The surface this binder covered on the protein component of Corynebacterium ribonuclease P was a small hydrophobic patch in strongly basic surroundings. A target helix and the neighboring strands supplied the nonpolar side chains, while arginines and a lysine offered both positive charge and long aliphatic stems to pack against. The structures here were all modeled, so every effect on binding is a prediction rather than a measurement.

Target sequence: MNHVLPASQRLRRRSEFRAAIRGATSGSKLVVVHVVIRSTDPATADLINGPCVGVVCSKSVGNSVVRHTVARHLRHVAKNLVDDLPRNVDLVIRARPAAANASHSALAEAVTYCTNKAYGKARRREAKKAKDKKSES

Starting binder sequence: MSNKPLTKADKQEAADFLEEMMKFMLKGYGATVDAINSDKSLKITVIAKDSKGKERTFTSTYKYNGDKFTEEKLINFGLDFLEYIEKKLN

Folding the sequences together gives this model.
């Protein structure tokens, strides 16, 4: 299995980061995960590149060496998750200070748990949007 | 997320995240972003150039008083402020 998240599955555009960060959120002591479900037009479904992941380690996590190490671990964990998610899902994974001392398995469990919780919330938000659109027409 | 109210350290984590994200989002405007977190409030100051190249300064303050603080409320404050700034810069 490829242990590096490929560039094609990394969030790079500012609008993608913003949309995910406004999305549904779930956190633990180690990480906070933001999830957004992109709108899918059947005409563009084949063009959807994803799921895509952004990783954020701010200065609260540690020095540059610590932040780089944690970010690399989170990208590795994210690679294992992407096959389980729909292609129209974007994630932002934010490291918390405790992530600096967490094992790989603890990070994987936390990211998986928070992603599943946040994805469930995101699905409920999308269902509500669909209802609201119908009532507007 | 835990049931506990956010600590002082949790508020600083969210403030640091917002500062970095706003710097990233406003990079095309040559922006500086300064987030000053205190016990009572988060104050964000942005200096950026509008579409005509004129320097603009924006300031907004989130007060922690009155309600339980959640990270989501603070993040949405920052993102709403970002959206306001972008409208004014274009």
């Amino acid at each position: 299995m490829n242990h590096v998240l490929p560039a094609s599955q990394r969030l790079r555009r500012r609008s993608e980061f913003r949309a995910a960060i406004r999305g549904a959120t779930s956190g633990s002591k180690l990480v906070v995960v933001h999830v957004v479900i992109r709108s899918t037009d059947p005409a563009t479904a084949d063009l959807i590149n994803g799921p895509c992941v952004g990783v954020v380690c701010s200065k609260s996590v540690g020095n540059s060496v610590v932040r780089h190490t944690v970010a690399r671990h989170l990208r590795h964990v994210a690679k294992n998750l992407v096959d389980d998610l729909p292609r129209n899902v974007d994630l932002v994974i934010r490291a918390r200070p405790a992530a600096a001392n967490a094992s790989h398995s603890a990070l994987a469990e936390a990211v998986t748990y928070c992603t599943n919780k946040a994805y469930g919330k995101a699905r409920r938000r999308e269902a509500k949007k669909a209802k609201d659109k119908k009532s507007e027409s | 997320m835990s049931n506990k109210p956010l600590t002082k350290a949790d508020k600083q984590e969210a403030a640091d995240f917002l500062e970095e994200m706003m710097k990233f989002m406003l990079k095309g405007y040559g922006a500086t972003v300064d987030a000053i977190n205190s016990d009572k409030s988060l104050k964000i100051t942005v200096i950026a150039k509008d579409s005509k190249g004129k320097e603009r300064t924006f300031t907004s303050t989130y007060k922690y008083n009155g309600d339980k603080f959640t990270e989501e409320k603070l993040i949405n404050f920052g993102l709403d402020f970002l959206e306001y700034i972008e409208k004014k810069l274009n």

The 90-residue minibinder engaged this surface with two helices. Its first helix laid Phe17, Met21, Phe24 and Met25 across the patch, which included the target's own Phe17, Ile21 and Val56. Its second helix added Leu79 and a run of acidic residues that paired with target Arg18, Arg22 and Arg94. Each variant was built on the current lead, initially this starting design, and judged against it.

The first swap, F17L, replaced the binder ring that rested against target Ile21, Val56 and Arg94. It lowered predicted affinity sharply. The variant could not be placed reliably on the target, so there were no new contacts to read, but leucine was probably too small to span those residues.

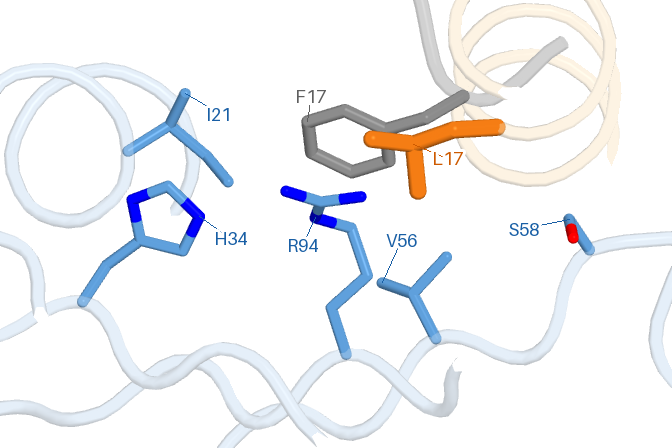
F17L beside target Ile21, Val56 and Arg94, with the old side chain gray, the new one orange and target residues blue. In every panel, a dashed line is a polar contact in that particular model; some don't hold up in repeat predictions, and the text doesn't count them.

M25V shortened a first-helix methionine that lay against target Arg14, Phe17 and Arg18. In sum, predicted binding hardly moved, and the swap was not kept. Valine reached only Arg14, and binder Phe24 lost its backbone hydrogen bond to that arginine. Binder Tyr29 and Glu86 gained a hydrogen bond and a salt bridge to it, respectively, which may have compensated.

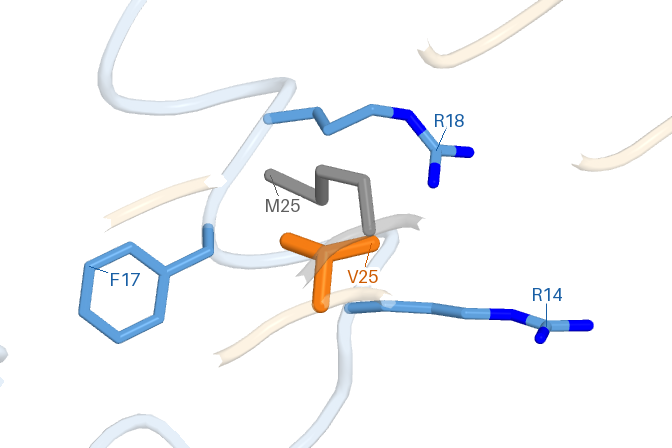
M25V beside target Arg14, Phe17 and Arg18.

The next variant combined D16F, F17W and N76L. Binder Asp16 had leaned on target Lys59, binder Phe17 on target Ile21, Val56 and Arg94, and binder Asn76 had just grazed target Arg22. According to the prediction, it bound far worse than the current lead. No dependable binding mode emerged. Tryptophan may have overfilled the phenylalanine's site, but any of the swaps could have been responsible.

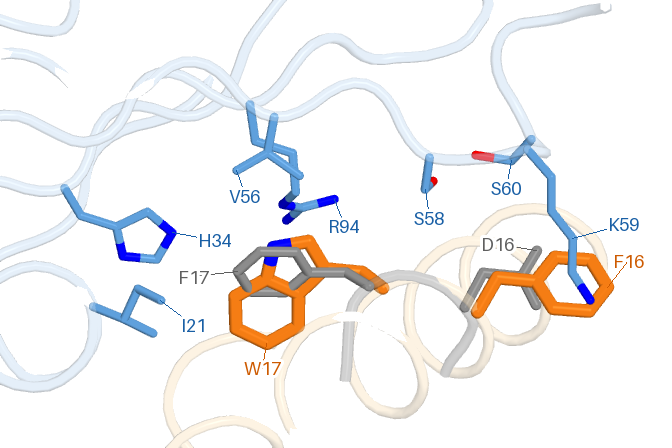
F17W and D16F laid onto the earlier design's pose, near target Ile21, Val56, Lys59 and Arg94.

L79S put a small polar residue on the second helix, where leucine had contacted target Ile21 and Arg22 and made a backbone hydrogen bond to the latter. This lowered predicted affinity. Serine touched target Arg18 and Arg22 but not Ile21. Binder Ile75 came into contact with that isoleucine, apparently without making up for the leucine.

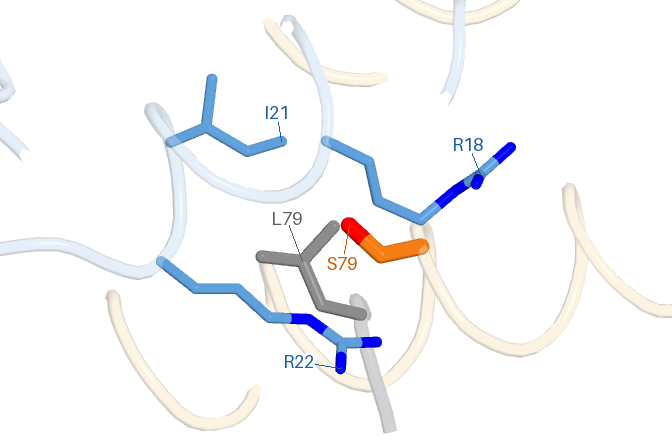
L79S beside target Arg18, Ile21 and Arg22.

L79Q tried a longer polar side chain in place of the same leucine, against target Ile21 and Arg22. The direction of predicted binding was steeply downward, and the binder's placement became uncertain. Taken with the serine result, this suggested that the position needed nonpolar surface, for which length alone was no substitute.

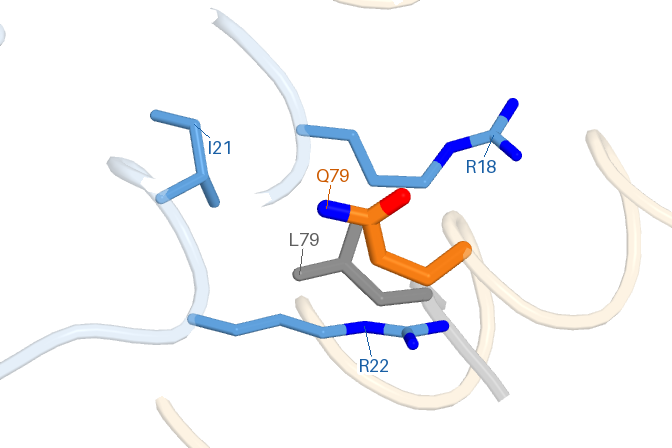
L79Q beside target Arg18, Ile21 and Arg22.

M1N changed the binder's N-terminal residue, which had no lasting contact with the target. The variant was predicted to bind about as well as the current lead and was not carried forward. Asparagine found no partner either, as one might expect in a terminal loop.

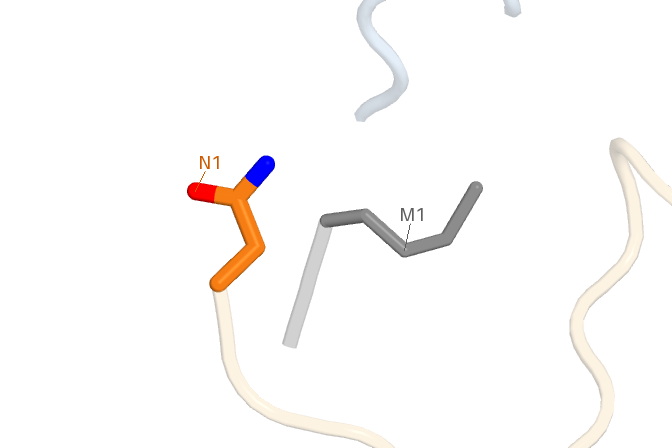
M1N with the old binder laid onto the new pose and no target residue close enough to draw.

F24Q exchanged a first-helix aromatic for an amide. Binder Phe24 had rested on target Arg14 and Phe17, with a backbone hydrogen bond to Arg14. The swap raised predicted affinity greatly, and this variant became the current lead. Gln24 only brushed target Phe17, Val55 and Val56, but contacts shifted around it. Binder Glu20 now met target Val56, binder Leu79 met target Arg18, and binder Glu86 met target Arg14. Meanwhile binder Asp10 lost its salt bridge to target Arg96, and binder Met25 left target Arg18. Since glutamine itself did so little, the ring may have been holding the helices out of a better fit. A side chain can make contacts and still be in the way.

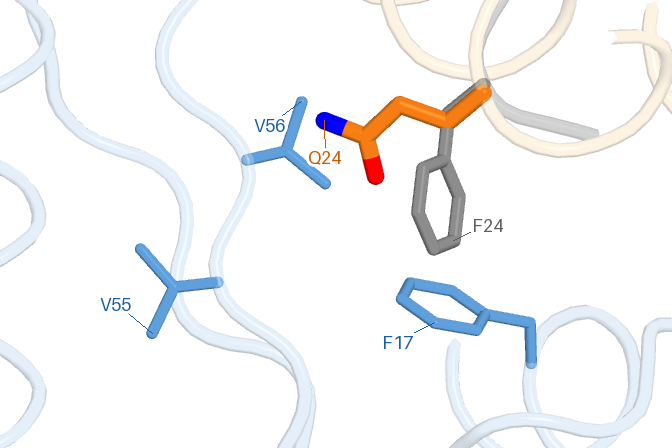
F24Q near target Phe17, Val55 and Val56, with the old binder laid onto the new pose.

On that background, E19L removed a first-helix glutamate that formed a salt bridge with target Lys59. Predicted binding went down. Leucine made no stable contact, and binder Leu82 came off target Arg18. Binder Glu13 gained a salt bridge to target Arg94 and binder Met25 returned to target Arg18, but these seemingly did not repay the lost charge pair.

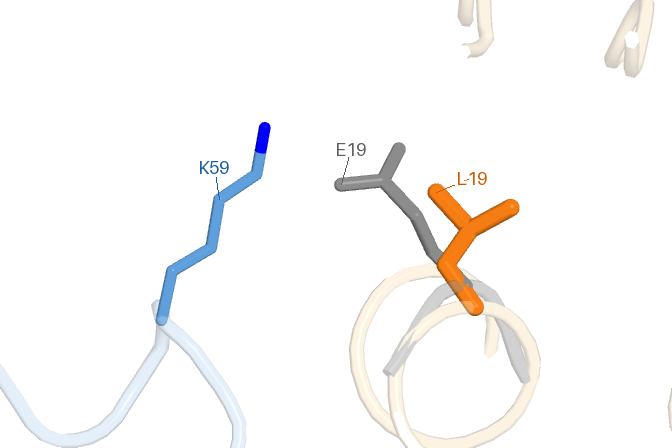
E19L beside target Lys59.

M21L altered a first-helix methionine that, in the current lead, contacted target Ile21. The prediction had this variant binding better, and it took over as the current lead. Leu21 touched both target Phe17 and Ile21, although binder Leu79 lost contact with target Arg18. The branched side chain probably fitted the patch more closely, and leucine also has less flexibility to give up on binding.

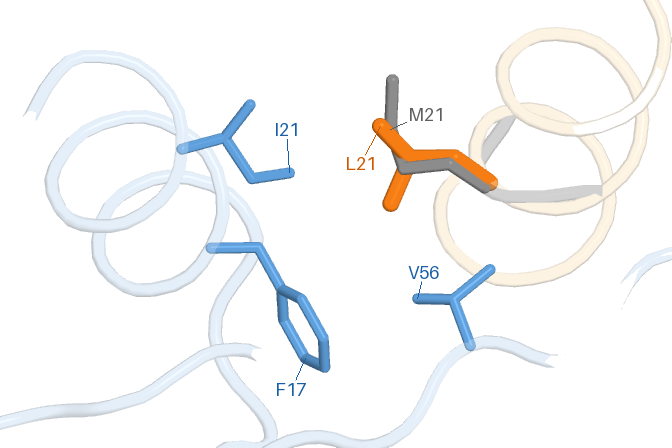
M21L beside target Phe17, Ile21 and Val56.

E19W placed a large aromatic where binder Glu19 paired with target Lys59. It cut predicted affinity severely. Tryptophan did lie against the lysine, while target Arg18 gained packing from binder Leu79 and a salt bridge from binder Glu83. Both replacements for Glu19 had removed its charge and fared worse, which pointed to the carboxylate as the useful feature.

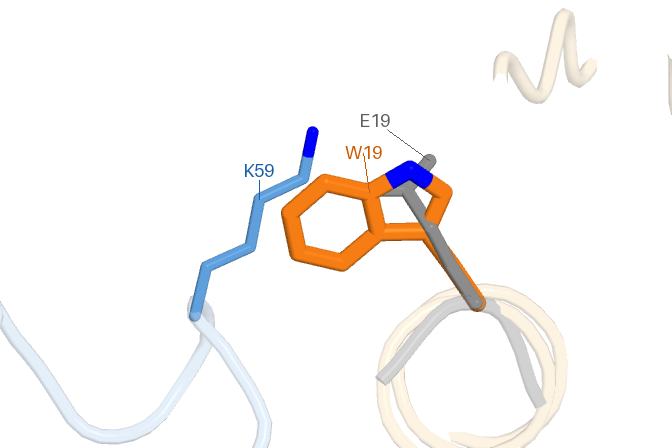
E19W beside target Lys59.

N76Y enlarged a second-helix asparagine that by now hydrogen-bonded to target Arg22. The net effect on predicted binding was downward. Tyrosine lay along that arginine and hydrogen-bonded to its backbone, and binder Glu13 gained a salt bridge to target Arg94. However, binder Phe17 lost contact with target Ile21, so the added bulk may have disturbed the central packing.

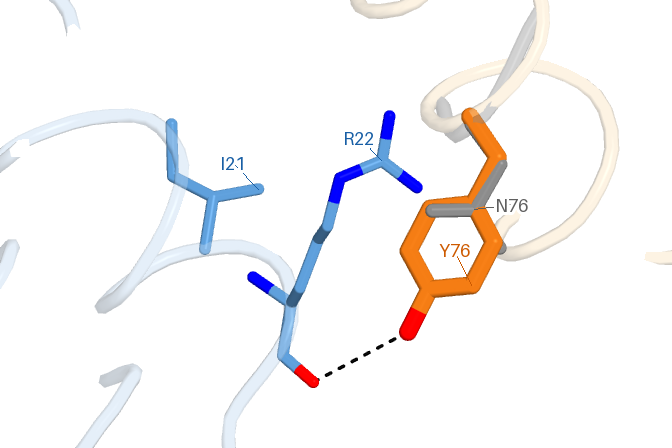
N76Y beside target Ile21 and Arg22.

E20V, M25Y and I75Y came together. Binder Glu20 had rested on target Val56 and Ser58, and binder Ile75 had skimmed target Ile21 and Arg94. Binder Met25 had contacted target Arg14 and Phe17, with a backbone hydrogen bond to the arginine. The variant was predicted to bind far worse than the current lead. It gave no trustworthy complex, so contacts could not explain the loss or assign it to one swap.

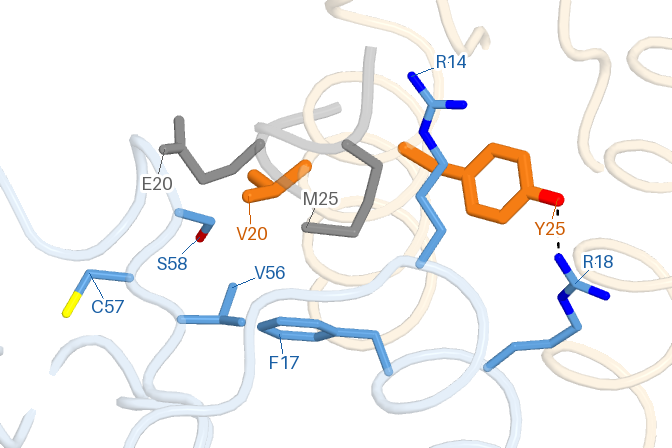
M25Y and E20V near target Arg14, Phe17, Arg18, Val56 and Ser58.

Another variant carried K11R, A14I and M25L, all on the first helix. Binder Lys11 and Ala14 had no persistent target contacts, whereas Met25 sat against target Arg14 and Phe17. Together the swaps raised predicted affinity, and all three passed into the current lead. Leu25 kept the methionine's contacts, including the backbone hydrogen bond, and binder Leu79 regained target Arg18. Binder Arg11 and Ile14 still had no regular partner. Leucine may have made the same packing more rigid, but indirect help from the other swaps could not be excluded.

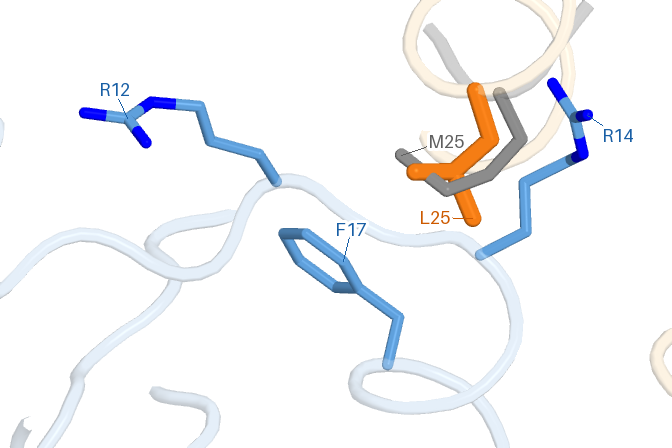
M25L beside target Arg12, Arg14 and Phe17.

N3K, Y29N and I36Y lay outside the binder's helices. Of the old residues, only Tyr29, in a loop, reached the target, lightly touching its Arg14. Overall, predicted binding stayed about level, and the current lead stood. Binder Asn29 hydrogen-bonded to that arginine, while Lys3 and Tyr36 stayed out of the interface. A hydrogen bond at the rim may have done little more than replace one to water.

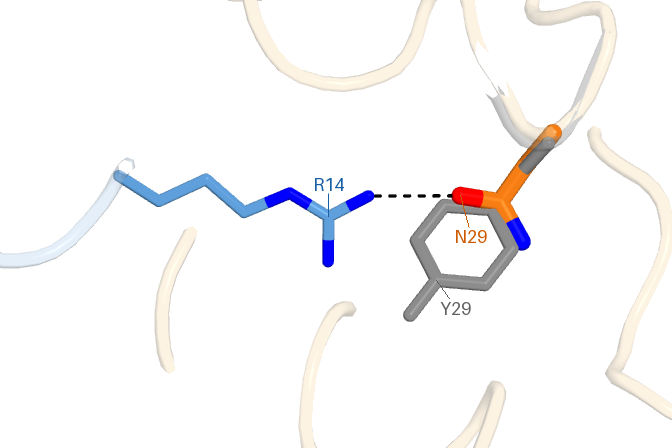
Y29N beside target Arg14.

I14L, L25D and K87N changed two binder residues without lasting target contacts, along with Leu25, which lay on target Arg14 and Phe17. By prediction, this variant bound far worse than the current lead. Asp25 kept its hold on target Arg14 and formed a salt bridge with target Arg18, but neither it nor binder Leu21 now touched target Phe17. Binder Glu83 and Glu86 also lost their packing on target Arg18 and Arg14, respectively. Elsewhere, binder Asp10 paired with target Arg96, binder Ile75 met target Ile21, and binder Leu14 grazed target Arg94. Uncovering the target's phenylalanine and putting a charge beside it seemed the likeliest cause, though L25D was not tested alone.

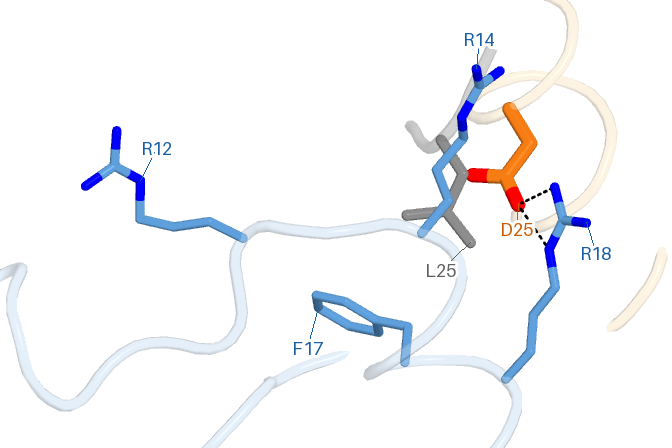
L25D beside target Arg12, Arg14, Phe17 and Arg18.

L21M, L25F and Y29N were then combined. Binder Leu21 had covered target Phe17 and Ile21, binder Leu25 target Arg14 and Phe17, and binder Tyr29 had brushed that arginine. The combination lowered predicted affinity steeply. Phe25 kept the leucine's contacts and Asn29 remained marginal, but Met21 no longer reached target Phe17. Binder Glu83 left target Arg18, while binder Asp10 paired with target Arg96. Undoing M21L plausibly accounted for part of the drop, and the larger ring at position 25 may have added to it.

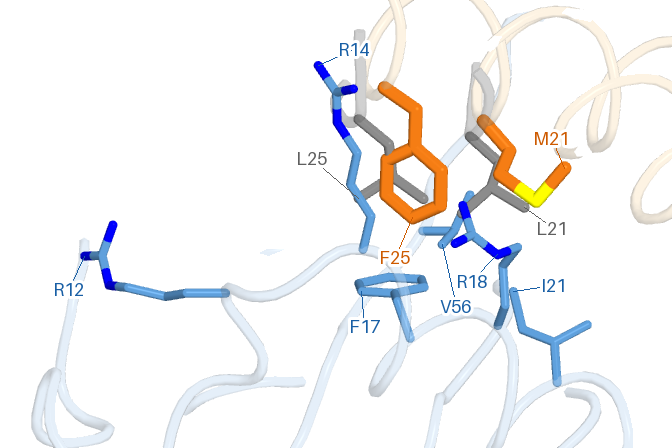
L25F and L21M near target Arg14, Phe17, Arg18 and Ile21.

D16T replaced a first-helix aspartate that sat against target Lys59 and Ser60. Predicted binding moved downward. Threonine kept both contacts and added a hydrogen bond to target Ser58, so the contacts did not explain the result. Losing a negative charge near the lysine, or putting a beta-branched residue in a helix, could have been the cost.

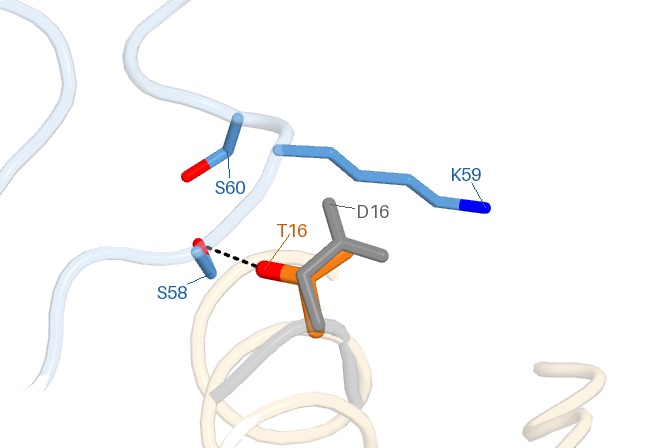
D16T beside target Ser58, Lys59 and Ser60.

F81Q changed a second-helix phenylalanine that did not consistently touch the target. The variant was predicted to bind much like the current lead and was not adopted. Glutamine likewise stayed clear of the target, which probably explained the indifference.

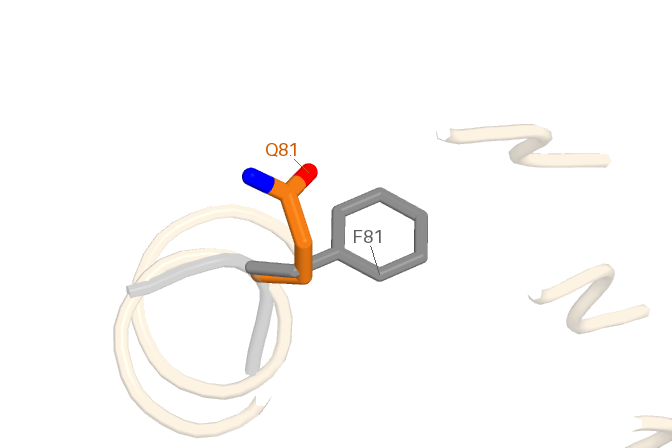
F81Q, with no target residue close enough to draw.

Y29N was also tried alone, replacing the loop tyrosine that grazed target Arg14. It left predicted affinity essentially unchanged, and the tyrosine was retained. Asn29 hydrogen-bonded to the arginine while binder Glu86 lost its salt bridge to it, perhaps an even trade.

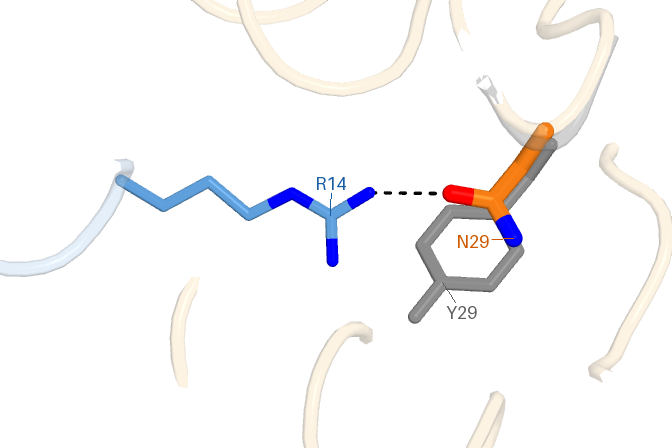
Y29N on its own, beside target Arg14.

The best design overall carried K11R, A14I, M21L, F24Q and M25L. It was predicted to bind far better than the start, and its interface was modeled with confidence.

Final binder sequence: MSNKPLTKADRQEIADFLEELMKQLLKGYGATVDAINSDKSLKITVIAKDSKGKERTFTSTYKYNGDKFTEEKLINFGLDFLEYIEKKLN

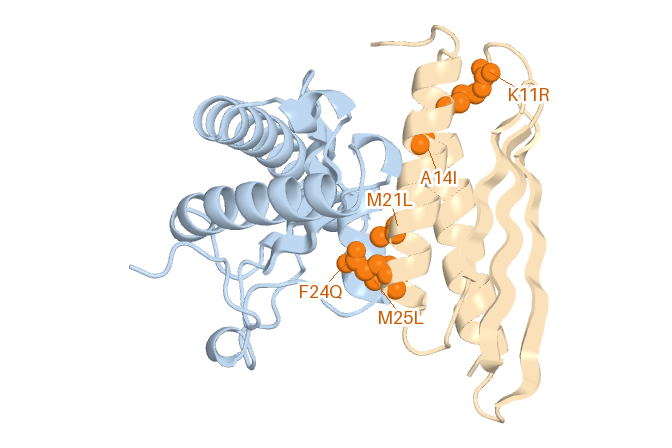
The whole final complex, with the target pale blue, the binder pale orange and side chains that differ from the start as orange spheres.

For this target, the predictions favored a closely fitted hydrophobic center. That meant phenylalanine at binder position 17 against target Ile21, Val56 and Arg94, leucines at binder positions 21 and 25 over target Phe17, and leucine at binder position 79 against target Ile21 and its neighboring arginines. At binder position 24, a lightly engaged glutamine was much preferred to phenylalanine.

Around that center, they favored acidic and polar side chains facing the basic rim. Single swaps supported binder Asp16 and Glu19 near target Lys59, and binder Asn76 at target Arg22. Binder Glu13, Glu71, Asp80 and Glu86 formed salt bridges with target arginines, though none was itself varied. The changes to avoid were shrinking binder Phe17, making Leu79 polar, neutralizing Asp16 or Glu19, putting a bulky ring at position 24 or 76 and, less certainly, placing a charge or an aromatic at position 25. Extra contacts at the rim generally did not improve predicted binding when they came at the expense of the central packing.